# Nanobody replacements against a gammaproteobacterial helix-turn-helix protein

Target, a helix-turn-helix protein from Gammaproteobacteria: MNNRVQFIEADGRRAFAVVPIDLWDQLSALAEELDDAALYRDAKAADDGVRIPGAVAFAIAAGTHPVKAWREYRGLTQDALIERVGISKPFLSQIETGKRRFGAATLRALADALGVTADDLL

Starting nanobody, numbered sequentially along its chain: QVQLVESGGGLVQAGGSLRLSCTASGRTSDIYLMAWFRQAPGKEREFLATVFWRTGYRYYMDSVKGRFTISRDKGKNTVYLQMDSLKPEDTAVYYCTATSTYGGFEQYWGQGTQVTVSS

All structures and effects on binding described here were computed rather than measured.

## CDR1, CDR2 and the CDR3 tip

A35M with G104W sent computed binding sharply down. Ala35 in CDR1 had only grazed target Ala61, and Gly104 in CDR3 had grazed target Gly98 and Arg101. The mutant could not be placed reliably; either larger side chain may have lacked room.

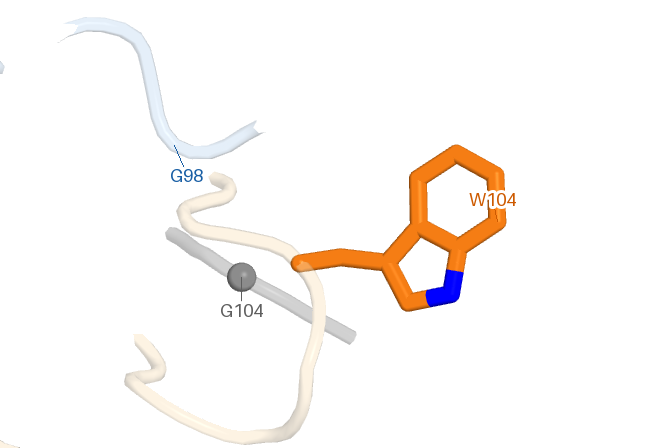
G104W overlaid on the earlier pose near target Gly98, with the old side chain gray, the new one orange and target residues blue. Each close-up shows one of several predicted models, with close polar atoms joined by dashes; the text follows the consensus of the predictions, so the two can differ.

Y59L was expected to give a weaker binder. Tyr59 in CDR2 had rested against Gly54 and Ala57 of a target helix, and the mutant had no dependable pose. Branched leucine perhaps fitted these small residues less well than a flat ring.

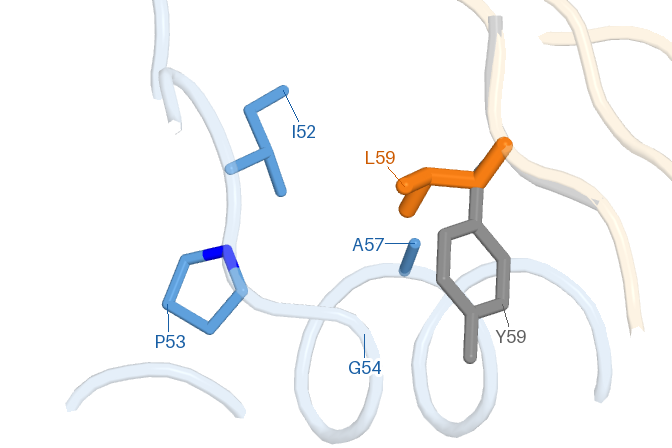
Y59L overlaid on the earlier pose, with target Ile52, Pro53, Gly54 and Ala57.

With A35L and Y59K, computed binding fell steeply. No reliable complex emerged. Leucine may have crowded target Ala61, or lysine may have put a charge against target Gly54 and Ala57. The starting design remained the parent sequence.

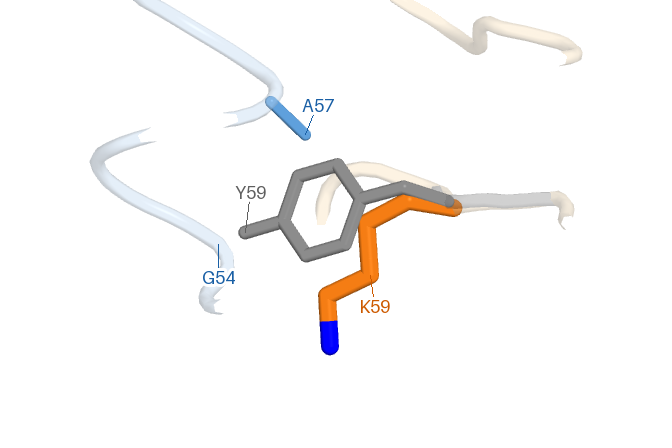
Y59K overlaid on the earlier pose, with target Gly54 and Ala57.

T55E with G104L raised computed binding, and both were carried forward. Leu104 lay against target loop residues Lys99 and Arg100, whose long side chains offer nonpolar surface. Glu55 in CDR2 made no lasting contact, where threonine had brushed target Tyr40 and Asp119. The pose also shifted, bringing binder Thr50 onto target Ala61 and binder Thr101 onto target Leu122, while Tyr59 gained a hydrogen bond to the target Ile52 backbone. Neither replacement could be credited alone.

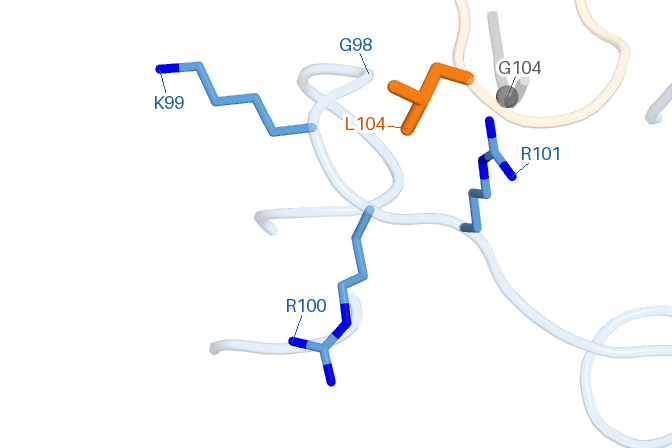
G104L with target Gly98, Lys99, Arg100 and Arg101, the old binder overlaid on the new pose.

The Y57S, L104E mutant was expected to bind more weakly than this new parent sequence. Ser57 in CDR2 lost the tyrosine's packing against target Arg51 and Ile52. Glu104 only skimmed target Gly98 and Arg101, so an opposite charge did not appear to replace leucine's contacts with this basic loop.

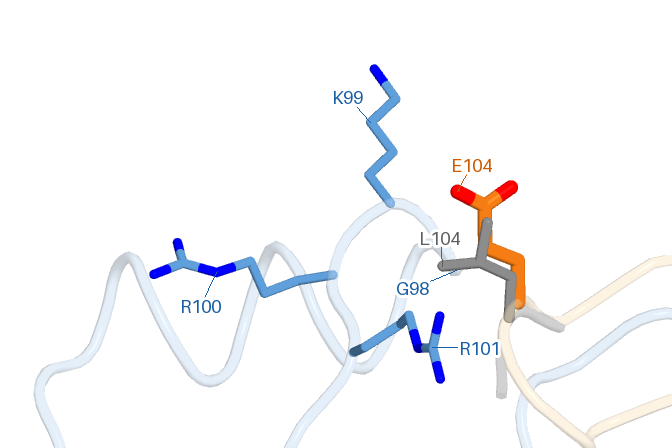
L104E with target Gly98, Lys99, Arg100 and Arg101.

## Around the target's central helix and C-terminus

Computed binding went up with Y59S and T101V, which both joined the parent sequence. Val101 in CDR3 kept threonine's contact with target Leu122 and added Pro66, nonpolar partners suited to valine. Ser59 gave up the tyrosine's packing and its hydrogen bond to the target Ile52 backbone, but binder Tyr57 now bonded to that backbone. Framework Phe37 also reached target Ala61 and Ala62. The ring at 59 was thus dispensable in this setting.

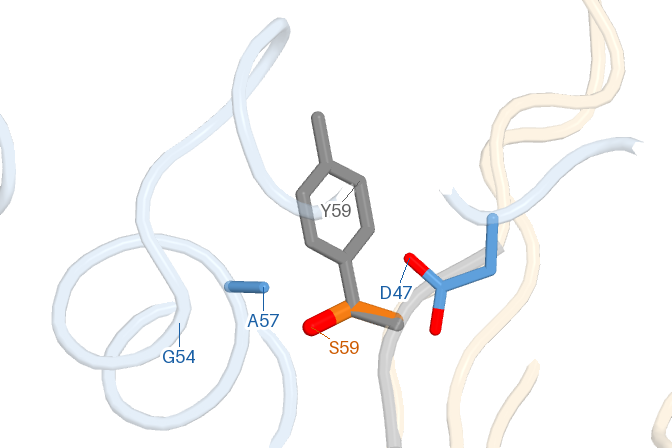
Y59S with target Asp47, Gly54 and Ala57, the old binder overlaid on the new pose.

Y32H and S100A together gave what was expected to be a stronger binder, and both were kept. His32 in CDR1 retained the tyrosine's packing against target Pro66, Asp120 and Leu122 but lost Ile60, and its hydrogen bond moved from the backbone of Asp120 to that of Leu122. The shorter ring may have suited the target's chain end. CDR3 position 100 made no persistent contact either way, though an indirect effect remained possible.

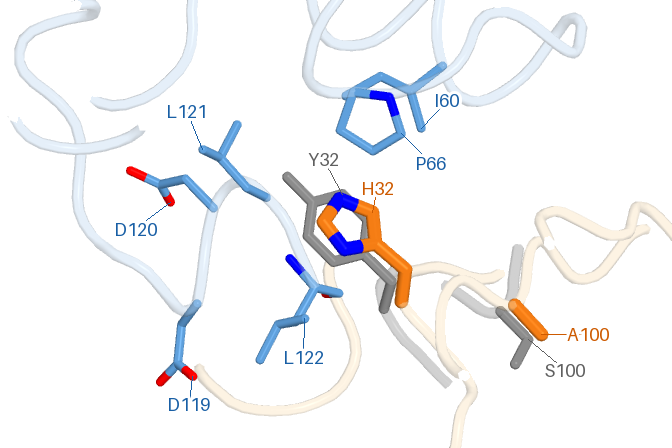
Y32H and S100A, with target Ile60, Pro66, Asp119, Asp120, Leu121 and Leu122.

S59G alone drove computed binding far down. Serine had touched target Gly54 and Ala57 only lightly, so its lost contacts hardly explained the drop. Elsewhere, binder Glu55 lost a salt bridge to target Arg51, present in the parent sequence, and approached the like-charged target Asp119. Glycine's flexibility may have unsettled CDR2.

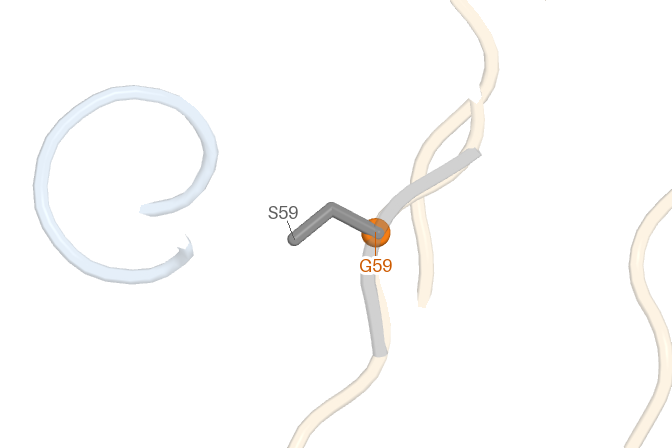
S59G, with the old binder overlaid on the new pose and no target residue close enough to be drawn.

A much weaker binder was expected from L33F with Y57Q. Leu33 in CDR1 had sat against target Ile60 and Ala61, while Tyr57 had both packed against and hydrogen-bonded to the target's Arg51–Ile52 stretch. The mutant had no trustworthy pose, which could reflect crowding at 33, loss of the ring at 57, or both.

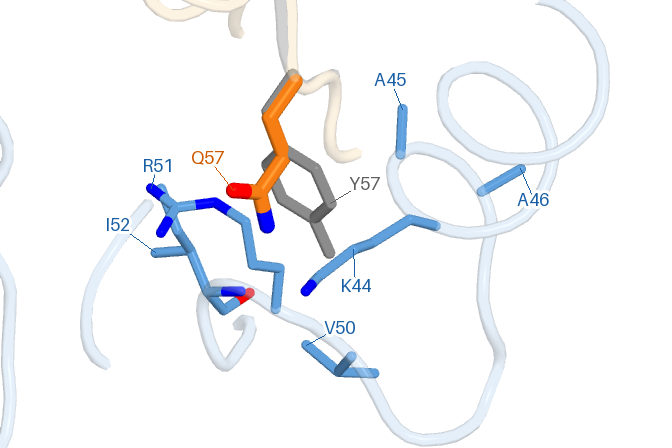
Y57Q overlaid on the earlier pose, with target Lys44, Ala45, Ala46, Val50, Arg51 and Ile52.

T99V increased computed binding and entered the parent sequence. Thr99 in CDR3 had merely brushed target Ile60 and Ala61, whereas valine packed against Ile60. Exchanging a hydroxyl for a methyl group probably matched this nonpolar helix face without adding bulk. Binder Tyr57 also gained a hydrogen bond to the target Gly49 backbone.

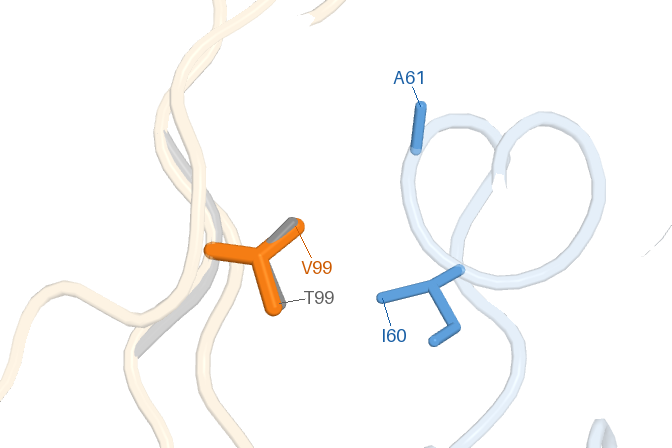
T99V with target Ile60 and Ala61, the old binder overlaid on the new pose.

Computed binding declined with L33A and G103S. Alanine no longer reached target Ile60 and Ala61, and the neighbouring Val99 also lost its hold on Ile60. Ser103 in CDR3, like glycine, stayed at the fringe of target Arg101. The thinner hydrophobic contact was the likelier cause, although it was not isolated.

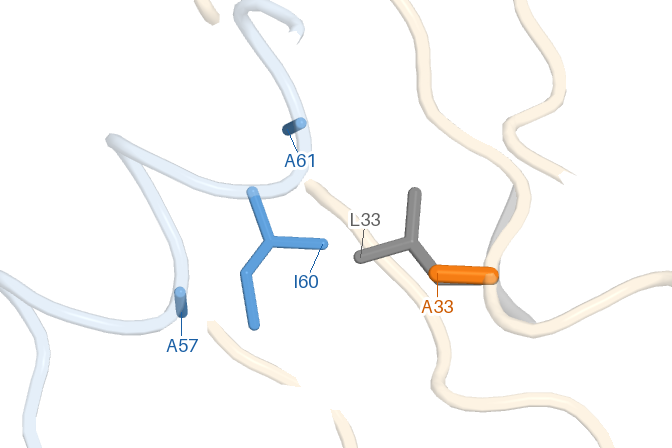
L33A with target Ala57, Ile60 and Ala61.

H32M with L33Y was expected to be a far weaker binder. The model found no convincing pose. Methionine could not offer histidine's side-chain hydrogen bond to the target Leu122 backbone, and tyrosine may have been too large for leucine's place beside target Ile60 and Ala61.

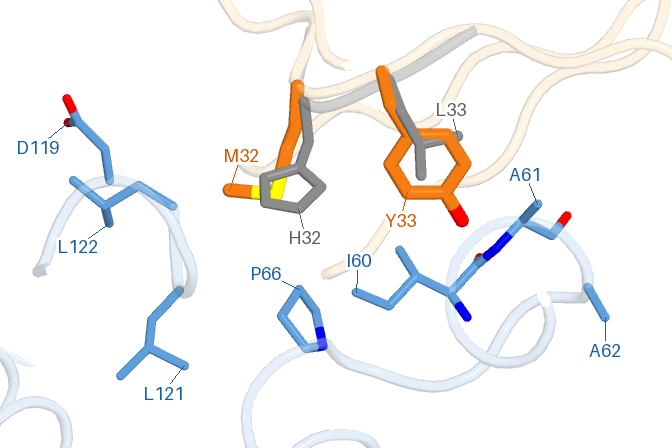
H32M and L33Y overlaid on the earlier pose, with target Ile60, Ala61, Ala62, Pro66, Asp119, Leu121 and Leu122.

## CDR2 and the target loop around Ile52

T50R with Y57F lowered computed binding greatly. Tyr57 had hydrogen-bonded to the target backbone from Gly49 to Ile52, and phenylalanine lacks its hydroxyl. Arginine put a long, charged side chain where Thr50 in CDR2 had just touched target Ala57 and Ala61. Either could explain why the mutant could not be placed with confidence.

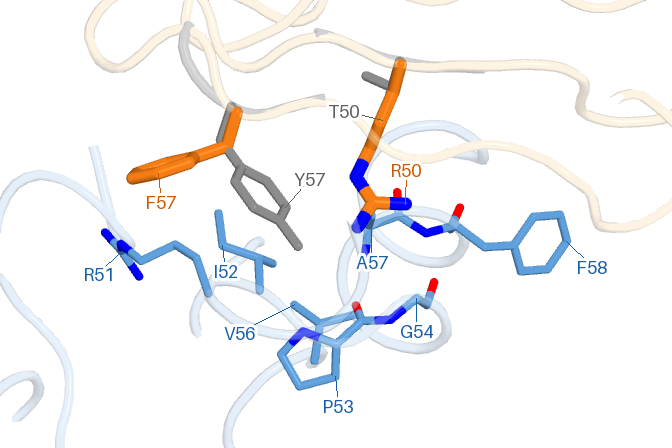
Y57F and T50R overlaid on the earlier pose, with target Arg51, Ile52, Pro53, Gly54, Val56, Ala57 and Phe58.

The T50V, R54S mutant was expected to be a weaker binder. Val50 gained packing against target Ala61. However, Arg54 in CDR2 had formed a salt bridge with target Asp119, packed against Leu122 and hydrogen-bonded to its backbone, while serine only grazed Asp119. Those losses probably outweighed the new contact.

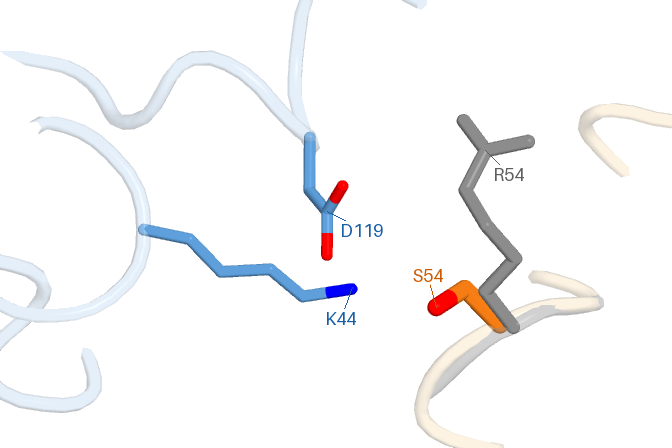
R54S with target Lys44 and Asp119, the old binder overlaid on the new pose.

Computed binding dropped heavily with Y57D and T97G. No dependable pose remained. Aspartate removed the ring that lay against target Arg51 and Ile52 and brought negative charge near a loop carrying target Asp47 and Asp48. Thr97 had made only marginal contact with target Ala61, but glycine might have loosened the base of CDR3.

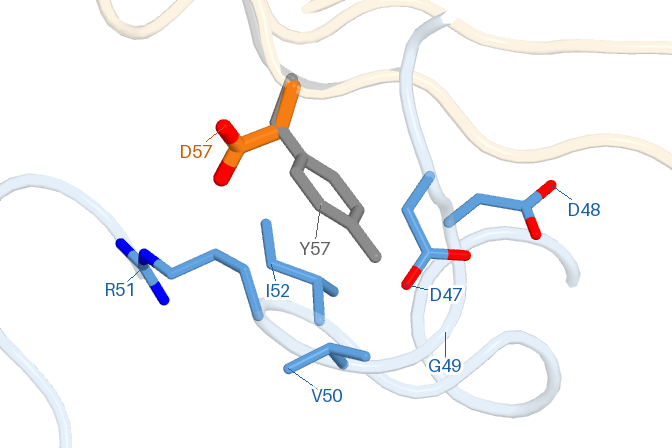
Y57D overlaid on the earlier pose, with target Asp47, Asp48, Gly49, Val50, Arg51 and Ile52.

For Y57R with G103L, computed binding went down by a wide margin. Arg57 still touched target Ile52 but lost the packing against Arg51 and all the tyrosine's backbone hydrogen bonds, and the salt bridge from binder Glu55 to target Arg51 disappeared. Leu103, like glycine, only skirted target Arg100 and Arg101, so the contacts pointed mainly to position 57.

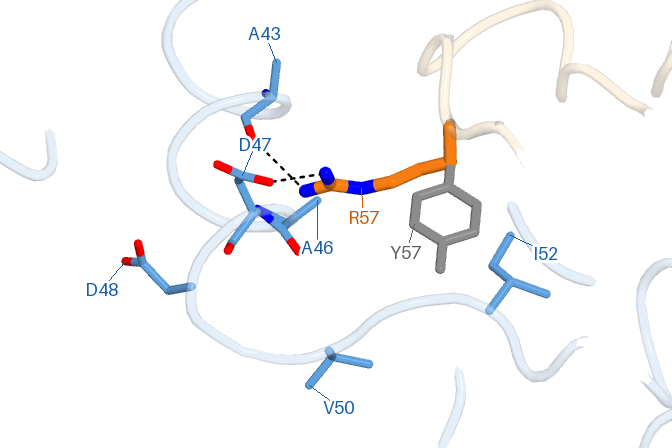
Y57R with target Ala43, Ala46, Asp47, Asp48, Val50 and Ile52, the old binder overlaid on the new pose.

## The interface as a whole

The best design carried Y32H, T55E, Y59S, T99V, S100A, T101V and G104L. Its interface was modelled with confidence, and it was expected to be a much stronger binder than the starting nanobody.

Final sequence: QVQLVESGGGLVQAGGSLRLSCTASGRTSDIHLMAWFRQAPGKEREFLATVFWREGYRSYMDSVKGRFTISRDKGKNTVYLQMDSLKPEDTAVYYCTAVAVYGLFEQYWGQGTQVTVSS

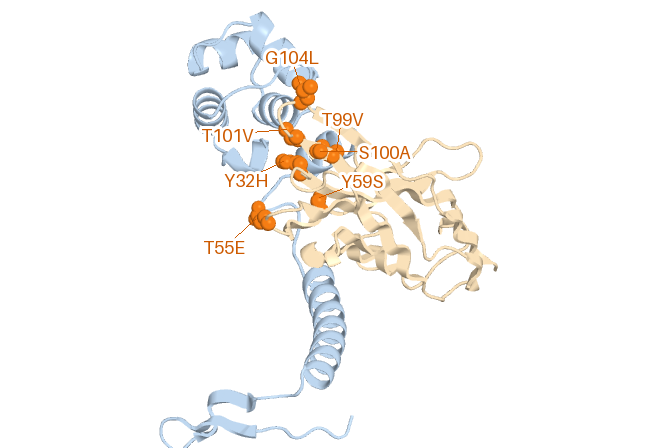
The whole final complex, with the target pale blue, the binder pale orange and side chains that differ from the start as orange spheres.

The predictions favored compact nonpolar side chains against target Ile60, Ala61, Pro66 and Leu122, supplied by binder Leu33, Val99 and Val101. Only Val99 was shown to help on its own. Binder phenylalanines 37, 47, 52 and 105 also covered the helix and its flanks, but were never varied. The target's basic Lys99–Arg101 loop was best met by leucine at binder position 104.

Around this core, the models favored specific polar partners: binder Tyr57 for the target's Gly49–Ile52 backbone, Glu55 for target Arg51, and His32 and Arg54 for the target's C-terminal end, including the salt bridge from Arg54 to Asp119. Serine served at binder position 59.

The clearest things to avoid were glycine or leucine at binder position 59, each unfavorable alone in the sequence where it was tried. Computed binding also fell in every mutant that replaced Tyr57, Leu33 or Arg54, enlarged Ala35, or carried arginine at 50 or tryptophan or glutamate at 104, although each of these came with a second replacement.